The target is a GCN5 family acetyltransferase from Micrococcales.

Target sequence: MTFAPMPDQLATERFLLTRERATDADWLAELFTTRGTGVVTPAMAQERIAGMHALTRDHGIGAYVLRPRDGGPPAGYAAIVVGRGTVEEPELAYELLPEARGRGYATEAARCVLGAAFATGRERIWATVRTWNTPSLRVLEKLGGFRVDRETTDDDGVVRWHVREERTVSP

Starting nanobody, numbered sequentially like the target: EVQLVESGGGLVQAGGSLRLFCAASGFSLSYFAMAWLRQAPGKRREWVALIFIRGTAYYADSVKDRFTISRDNAKNTVSLQMNSLKPEDTAIYFCARTFGDEYVLWGQGTQVTVSS

Folding the sequences together gives this model.
């Protein structure tokens, strides 16, 4: 691995950001089911958690659960994943449970996670978002520093490719 | 470069069997749930099977108990064993890499034709 690993825990004003645990499968399954594309079971969510753990073990990136400092239930996740990118130029992803939306939570967590991703030594982080996904696009606007690189089209519509580039001080 | 390549399609009589292969290059399968989909002439692409990283598999009702999806991490491949084939299984079959609820990388497809 040519990059430093992301920390196992991060903190923001309102959240402790921790790795996913097996005990997160139930609410993650609920979150994924709210996408409206079919039922996601806790067993399927466990498979996704295992995938994130493997990505973290092997490449030092992965998902963080937004755990409220006030002790409330998890609000969602923010992550650095392969997605449509690569391990070397990965993607920022984030998703909140419906009751957690509209409070600036995704932006707060994504800003922290994105900063930790650049701290690994990576120079490019992507975000690929469907053009109809206005909330996700608004988060990218609030984060700043992303430019639109291109758009691609598949059977399900248009995907907009955003990239943020940060050069570290060269040795 | 990141690529999926399907193979193993062909013409087969009803009741016969075929095995399809999907070779991944430029990335490791071990981080992804992988899927097979198919598209019959004039129809929308439909999901056939899904396999998770630990090998748990799910199937569309129309192929359950006839098709088996499997993965081979050492060869970086996914395969689809298709038994008891029916004319309605005639389609182009595609392998896909998943990301959440989306299919984010596709192969070119391989044609399966089942004659009566």
């Amino acid at each position: 691995m040519t990059f430093a690993p992301m920390p196992d825990q991060l903190a923001t004003e309102r959240f402790l950001l921790t790795r996913e645990r097996a005990t997160d499968a139930d609410w993650l399954a609920e979150l994924f089911t709210t996408r409206g594309t079919g039922v996601v079971t806790p067993a399927m969510a466990q498979e996704r958690i295992a995938g994130m753990h493997a990505l973290t073990r092997d490449h030092g990136i992965g998902a963080y659960v937004l755990r409220p400092r006030d002790g409330g239930p998890p609000a969602g996740y923010a992550a650095i994943v392969v997605g449509r990118g690569t391990v070397e130029e990965p993607e920022l992803a984030y998703e909140l449970l419906p009751e957690a939306r509209g409070r600036g939570y995704a932006t707060e967590a994504a800003r922290c996670v994105l900063g930790a991703a650049f701290a690994t030594g990576r120079e490019r982080i992507w975000a690929t978002v469907r053009t109809w996904n206005t909330p996700s696009l608004r988060v990218l606007e609030k984060l700043g520093g992303f430019r639109v690189d291109r758009e691609t089209t598949d059977d399900d519509g248009v995907v907009r490719w955003h990239v943020r580039e940060e050069r570290t001080v060269s040795p | 470069e990141v690529q999926l390549v399907e193979s193993g399609g062909g013409l087969v009589q009803a009741g016969g069997s075929l095995r399809l292969f999907c070779a991944a290059s430029g990335f490791s399968l071990s981080y992804f749930a992988m899927a097979w989909l198919r598209q019959a002439p004039g129809k929308r692409r439909e999901w056939v099977a899904l396999i998770f990283i630990r090998g748990t598999a799910y199937y569309a009702d129309s192929v359950k108990d006839r098709f088996t999806i499997s993965r081979d991490n050492a060869k970086n491949t996914v395969s689809l064993q298709m038994n008891s084939l029916k004319p309605e299984d005639t389609a182009i079959y595609f392998c896909a890499r998943t990301f959440g609820d989306e299919y984010v990388l596709w192969g070119q497809g391989t044609q399966v034709t089942v004659s009566s």

All structures and effects on binding described here come from computed models of the complex, not from measurements.

The first step changes the nanobody's Phe52 to Arg in CDR2, where the ring rests against Met44 and Glu47 on a target helix. The variant ranks lower than the starting design and has no reliable docking pose. A positive charge near Glu47 looks attractive, but it probably cannot make up for the lost nonpolar surface against Met44.

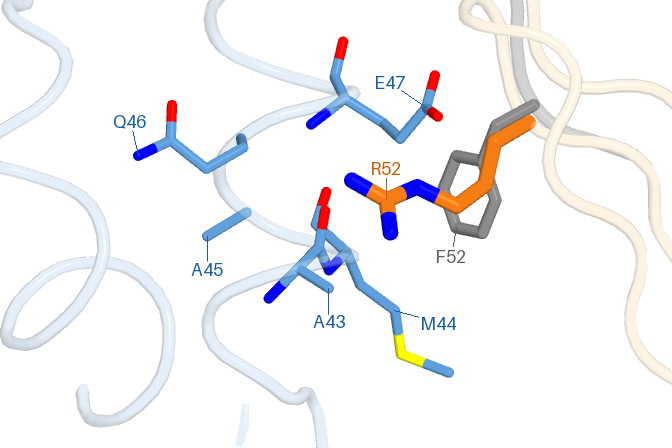
Phe52 to Arg, overlaid on the earlier pose near target Met44 and Glu47, with the old side chain gray, the new one orange and target residues blue. Throughout, dashed lines are the polar contacts of just the one model drawn; some don't hold up in repeat predictions, and the text doesn't count them.

In CDR3, Arg97 hydrogen-bonds to the backbone of Gly83 in a target loop. Changing Arg97 to Phe is expected to hurt, and the model no longer places the nanobody with confidence. Phenylalanine has no side-chain donor to offer that backbone, which may explain the loss.

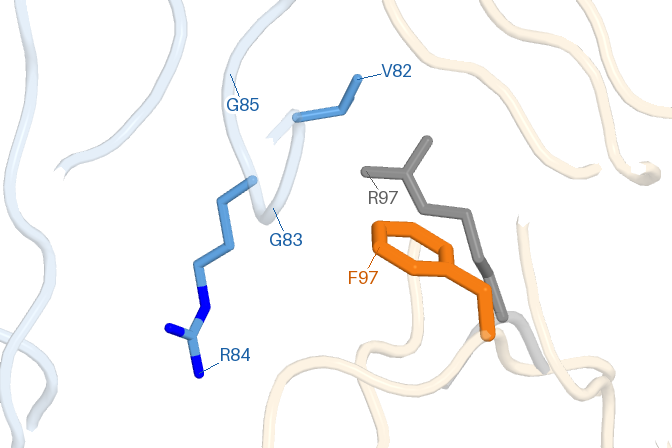
Arg97 to Phe beside the target loop from Val82 to Gly85.

Next comes Gly100 to Lys, at a CDR3 position whose backbone hydrogen-bonds to the target's Arg48. This replacement is predicted to boost binding, and the variant becomes the incumbent, the design that further edits build on. In place of the Arg48 bond, the lysine lies against target Arg35 and Glu95. Its long chain probably fills space that glycine leaves empty, with the nearby glutamate making its charge tolerable.

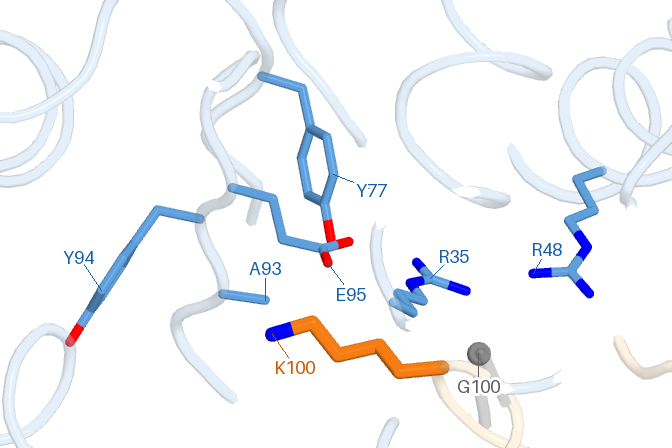
Gly100 to Lys among target Arg35, Arg48 and Glu95.

Back at the ring that covers target Met44 and Glu47, the next step is Phe52 to Leu. It ranks below the incumbent. Leucine reaches both residues, but the nanobody's neighboring Ile53 loses contact with target Ala50. A shorter, branched side chain may seat CDR2 less well on the helix.

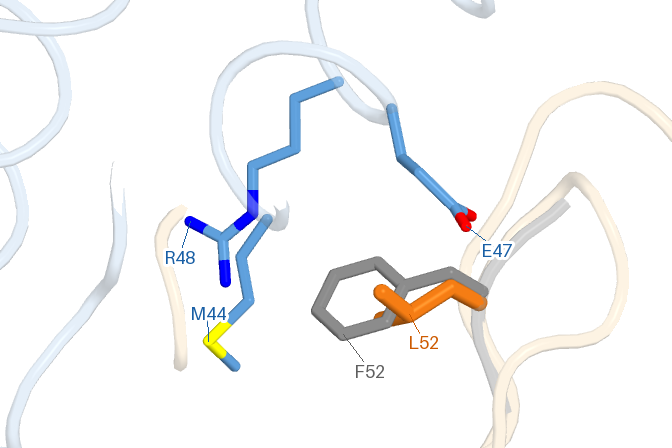
Phe52 to Leu with target Met44, Glu47 and Arg48.

Phe99 in CDR3 lies against the target's Val81, Gly83 and Glu91. Changing Phe99 to Ile is predicted to destabilize the complex severely, leaving no dependable pose. A flat ring can settle close to the exposed backbone of a glycine, and branched isoleucine probably cannot cover the same patch.

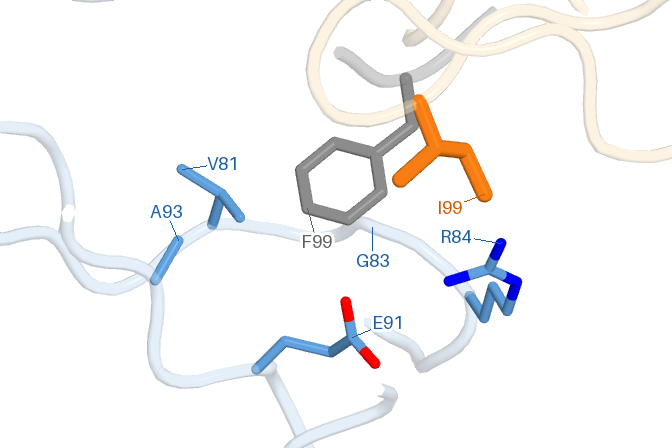
Phe99 to Ile near target Val81, Gly83 and Glu91.

Tyr58 to Phe removes the hydroxyl from a CDR2 residue that leans on target Met44. The ranking is essentially unchanged, so the incumbent stays. The Met44 contact survives, while the nanobody's Thr56 gains packing against target Glu47 and its Tyr31 loses touch with target Leu55. The hydroxyl seems to contribute little.

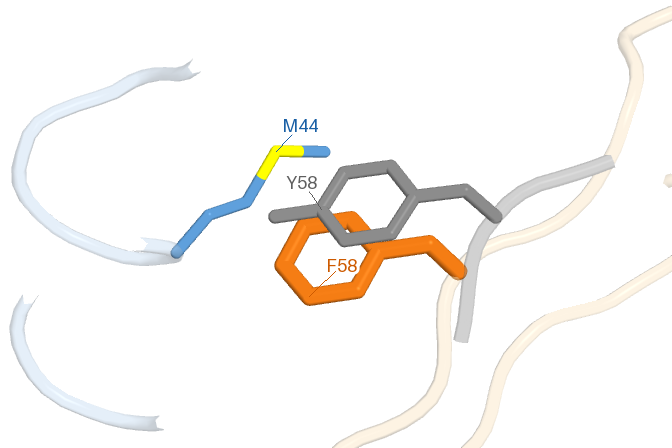
Tyr58 to Phe next to target Met44.

Phe52 to Met puts a flexible chain where the ring meets target Met44 and Glu47. Predicted binding stays about level, and the incumbent keeps its phenylalanine. Methionine holds both contacts, so a ring is not essential here. Its reach and flexibility may let it fit the surface better than leucine does.

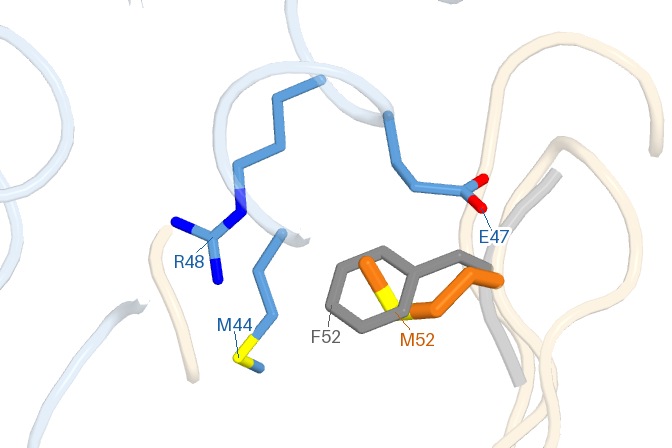
Phe52 to Met with target Met44, Glu47 and Arg48.

Over in CDR1, the nanobody's Phe32 contacts the target's Val82. Changing Phe32 to Tyr is expected to hurt badly, and the docking becomes uncertain. The only addition is a hydroxyl, which suggests a spot with little spare room or no partner for a polar group.

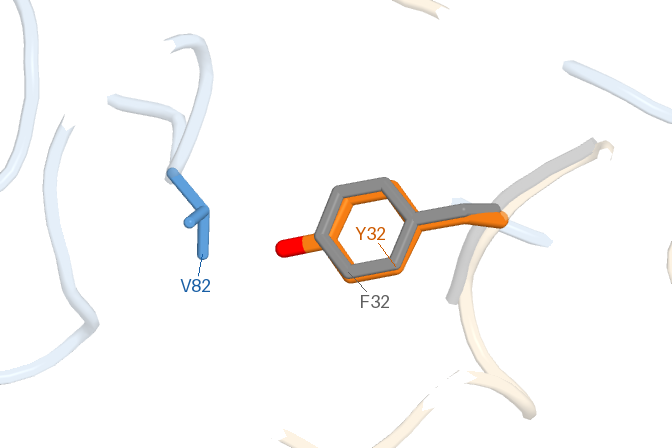
Phe32 to Tyr beside target Val82.

The following step, Phe32 to Lys, replaces that same ring on target Val82 with a charged chain. This variant ranks far lower and also lacks a trustworthy pose. Lysine likely gives up the hydrophobic contact while bringing a charge that valine cannot compensate.

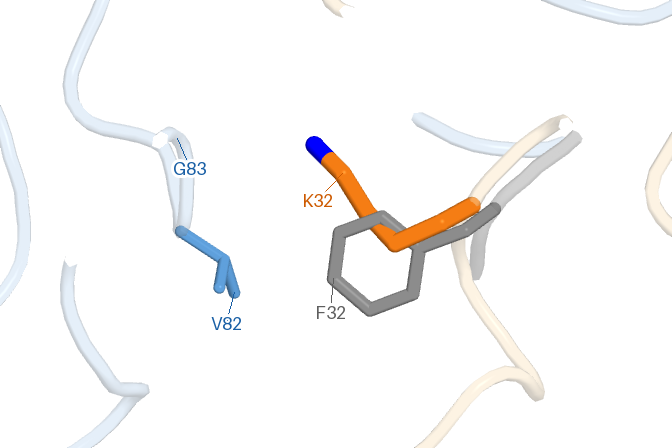
Phe32 to Lys near target Val82 and Gly83.

Ile53 to Val trims a CDR2 residue that touches target Ala50 and hydrogen-bonds through its backbone to target Glu47. The change is predicted to stabilize the complex and joins Lys100 in the incumbent. Valine keeps both interactions and also meets target Gly51. Alanine and glycine make this face of the helix shallow, so a smaller side chain plausibly lets the loop sit closer.

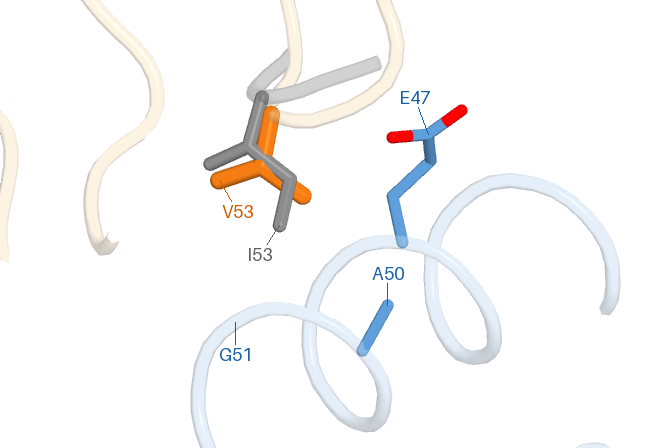
Ile53 to Val against target Glu47, Ala50 and Gly51.

Asp101 in CDR3 forms a salt bridge with target Arg35, and both packs against and hydrogen-bonds to target Thr37. With Asp101 to Tyr, predicted binding diminishes sharply and no convincing pose emerges. Losing the charge pair is a likely cause, though the bulk of the ring could also matter.

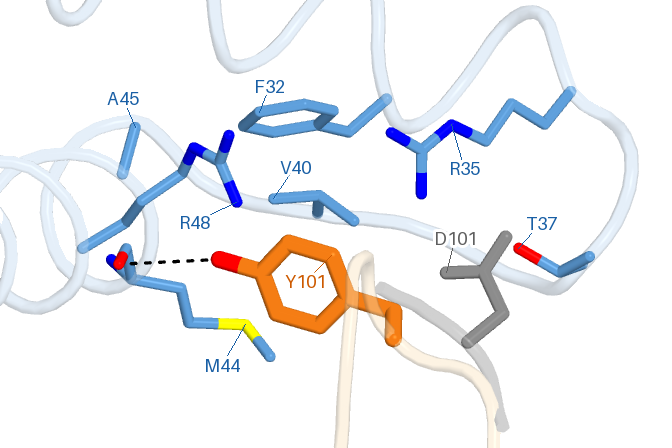
Asp101 to Tyr with target Arg35, Thr37 and their surroundings.

Phe32 to Trp enlarges the nanobody ring that sits on target Val82. It is predicted to destabilize the complex greatly, again without a well-defined pose. Together with the tyrosine and lysine results, this points to a snug, nonpolar site that suits phenylalanine's size and shape.

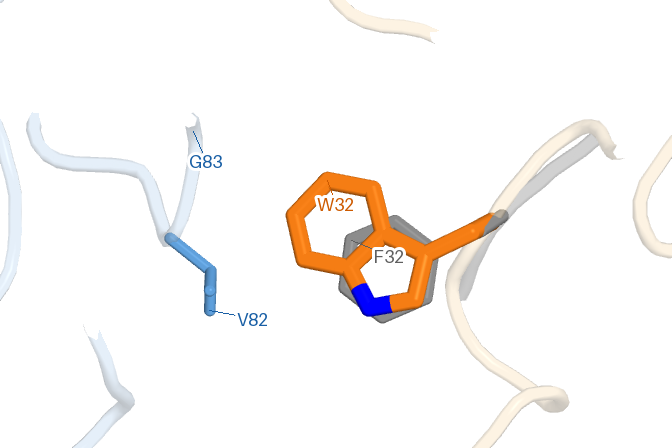
Phe32 to Trp near target Val82 and Gly83.

Arg54 in CDR2 rests on target Glu47 and Ala50, holding the glutamate through both a salt bridge and a backbone hydrogen bond. Changing Arg54 to Val ranks lower. Valine only grazes those two residues, and the backbone bond from the nanobody's Val53 to Glu47 disappears too. The arginine probably helps anchor this whole turn to the helix.

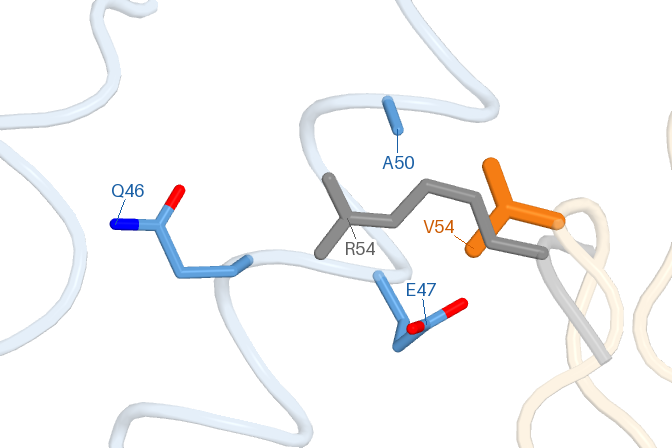
Arg54 to Val alongside target Gln46, Glu47 and Ala50.

Glu102 to Asn neutralizes and shortens a CDR3 residue that forms salt bridges with target Arg84 and Arg130, while also lying near the like-charged target Asp154. A large drop in binding is predicted. Asparagine manages a hydrogen bond to Arg130, and the nanobody's Phe99 gains contact with Arg84, but both salt bridges are gone. They appear to be worth much more than any relief from repulsion.

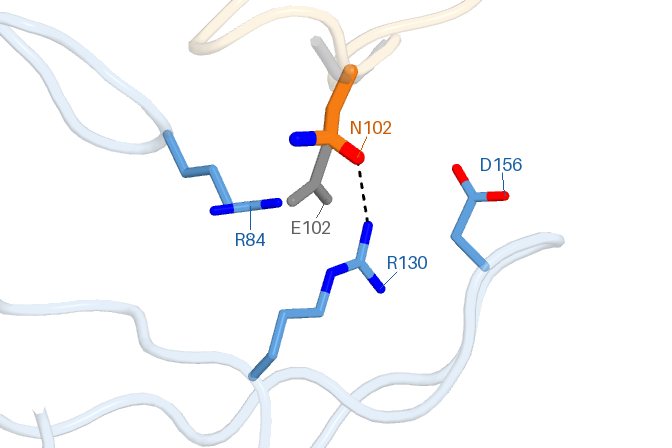
Glu102 to Asn with target Arg84, Arg130 and Asp156.

The next step combines two replacements: Leu29 to Ile in CDR1, where leucine has no consistent contact with the target, and Tyr58 to Arg, where tyrosine leans on target Met44. Together they are expected to help, and both enter the incumbent. Ile29 still makes no lasting contact, and the nanobody's Arg58 takes over the packing on Met44. These contacts do not explain the gain, and neither replacement is tested alone, so neither can take the credit.

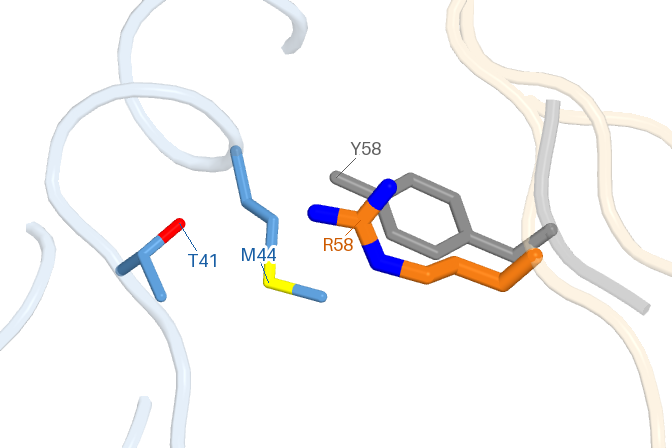
Tyr58 to Arg near target Thr41 and Met44.

Arg97 to Tyr revisits the CDR3 side chain that bonds to the backbone of target Gly83. The result ranks far below the incumbent. Tyrosine preserves that bond, but the neighboring contacts shift. The nanobody's Asp101 loses its salt bridge to target Arg35 and its hydrogen bond to target Thr37, and instead packs against Arg35. Lys100 trades its packing on Arg35 for a backbone bond, and Phe99 picks up target Arg84. Since both rings tried at position 97 are unfavorable, arginine may help shape CDR3 as well as supply a donor.

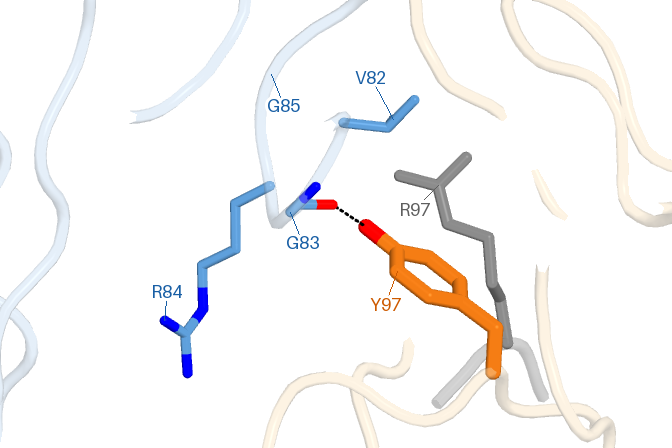
Arg97 to Tyr beside the target loop from Val82 to Gly85.

Phe52 to Tyr adds a hydroxyl to the CDR2 ring lying on target Met44 and Glu47. The replacement is predicted to boost binding and is carried forward. Tyrosine touches the same two residues with no new hydrogen bond evident, so the contacts leave the gain unexplained. One possibility is that it keeps the nonpolar face while offering a polar edge better suited to the surroundings.

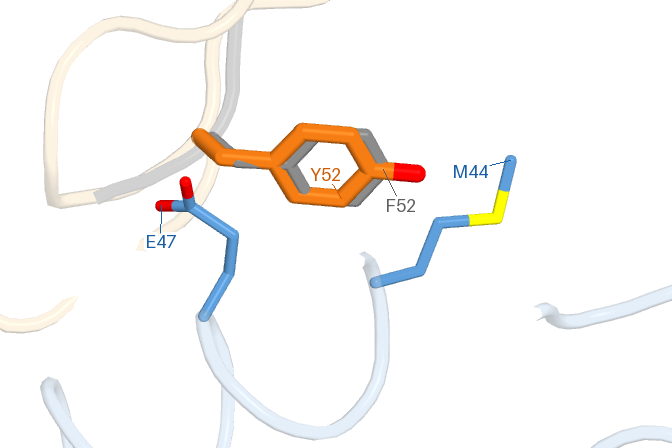
Phe52 to Tyr against target Met44 and Glu47.

That variant is the best overall. It carries Leu29 to Ile, Phe52 to Tyr, Ile53 to Val, Tyr58 to Arg and Gly100 to Lys, ranks far higher than the start, and has a confidently modelled interface.

Final nanobody: EVQLVESGGGLVQAGGSLRLFCAASGFSISYFAMAWLRQAPGKRREWVALIYVRGTARYADSVKDRFTISRDNAKNTVSLQMNSLKPEDTAIYFCARTFKDEYVLWGQGTQVTVSS

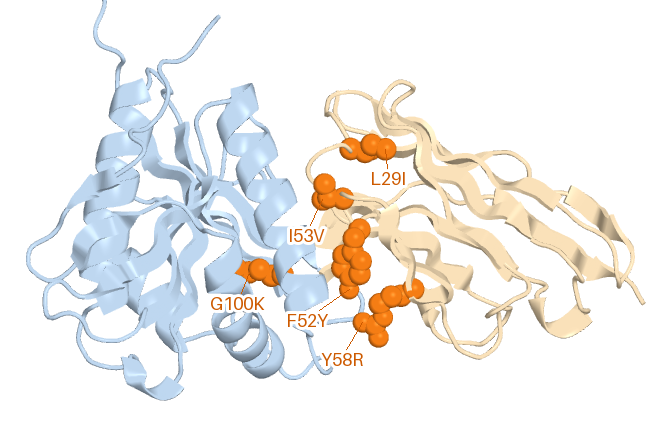
The final complex, with the target pale blue, the nanobody pale orange and the side chains that differ from the start as orange spheres.

For this target, the predictions favor a CDR3 that matches charges and covers the loop around target Gly83. That means nanobody Asp101 facing target Arg35 and Thr37, Glu102 pairing with target Arg84 and Arg130, Arg97 bonding to the loop's backbone, and Phe99 lying over target Val81 and Gly83. At position 100, lysine is preferred to glycine. In CDR1, position 32 favors plain phenylalanine against target Val82. The nanobody's Tyr31 also hydrogen-bonds to target Asp58 and His59, though its importance is untested.

Along the target helix from Met44 to Gly51, the predictions favor tyrosine at nanobody position 52, a compact valine at 53, and arginine at 54 to hold target Glu47. Position 58 is more permissive, with tyrosine, phenylalanine and arginine all reaching target Met44. They argue against removing the nanobody's charges at 54, 101 or 102, putting a ring at 97, swapping the ring at 99 for isoleucine, adding bulk or polarity at 32, and using leucine or arginine at 52.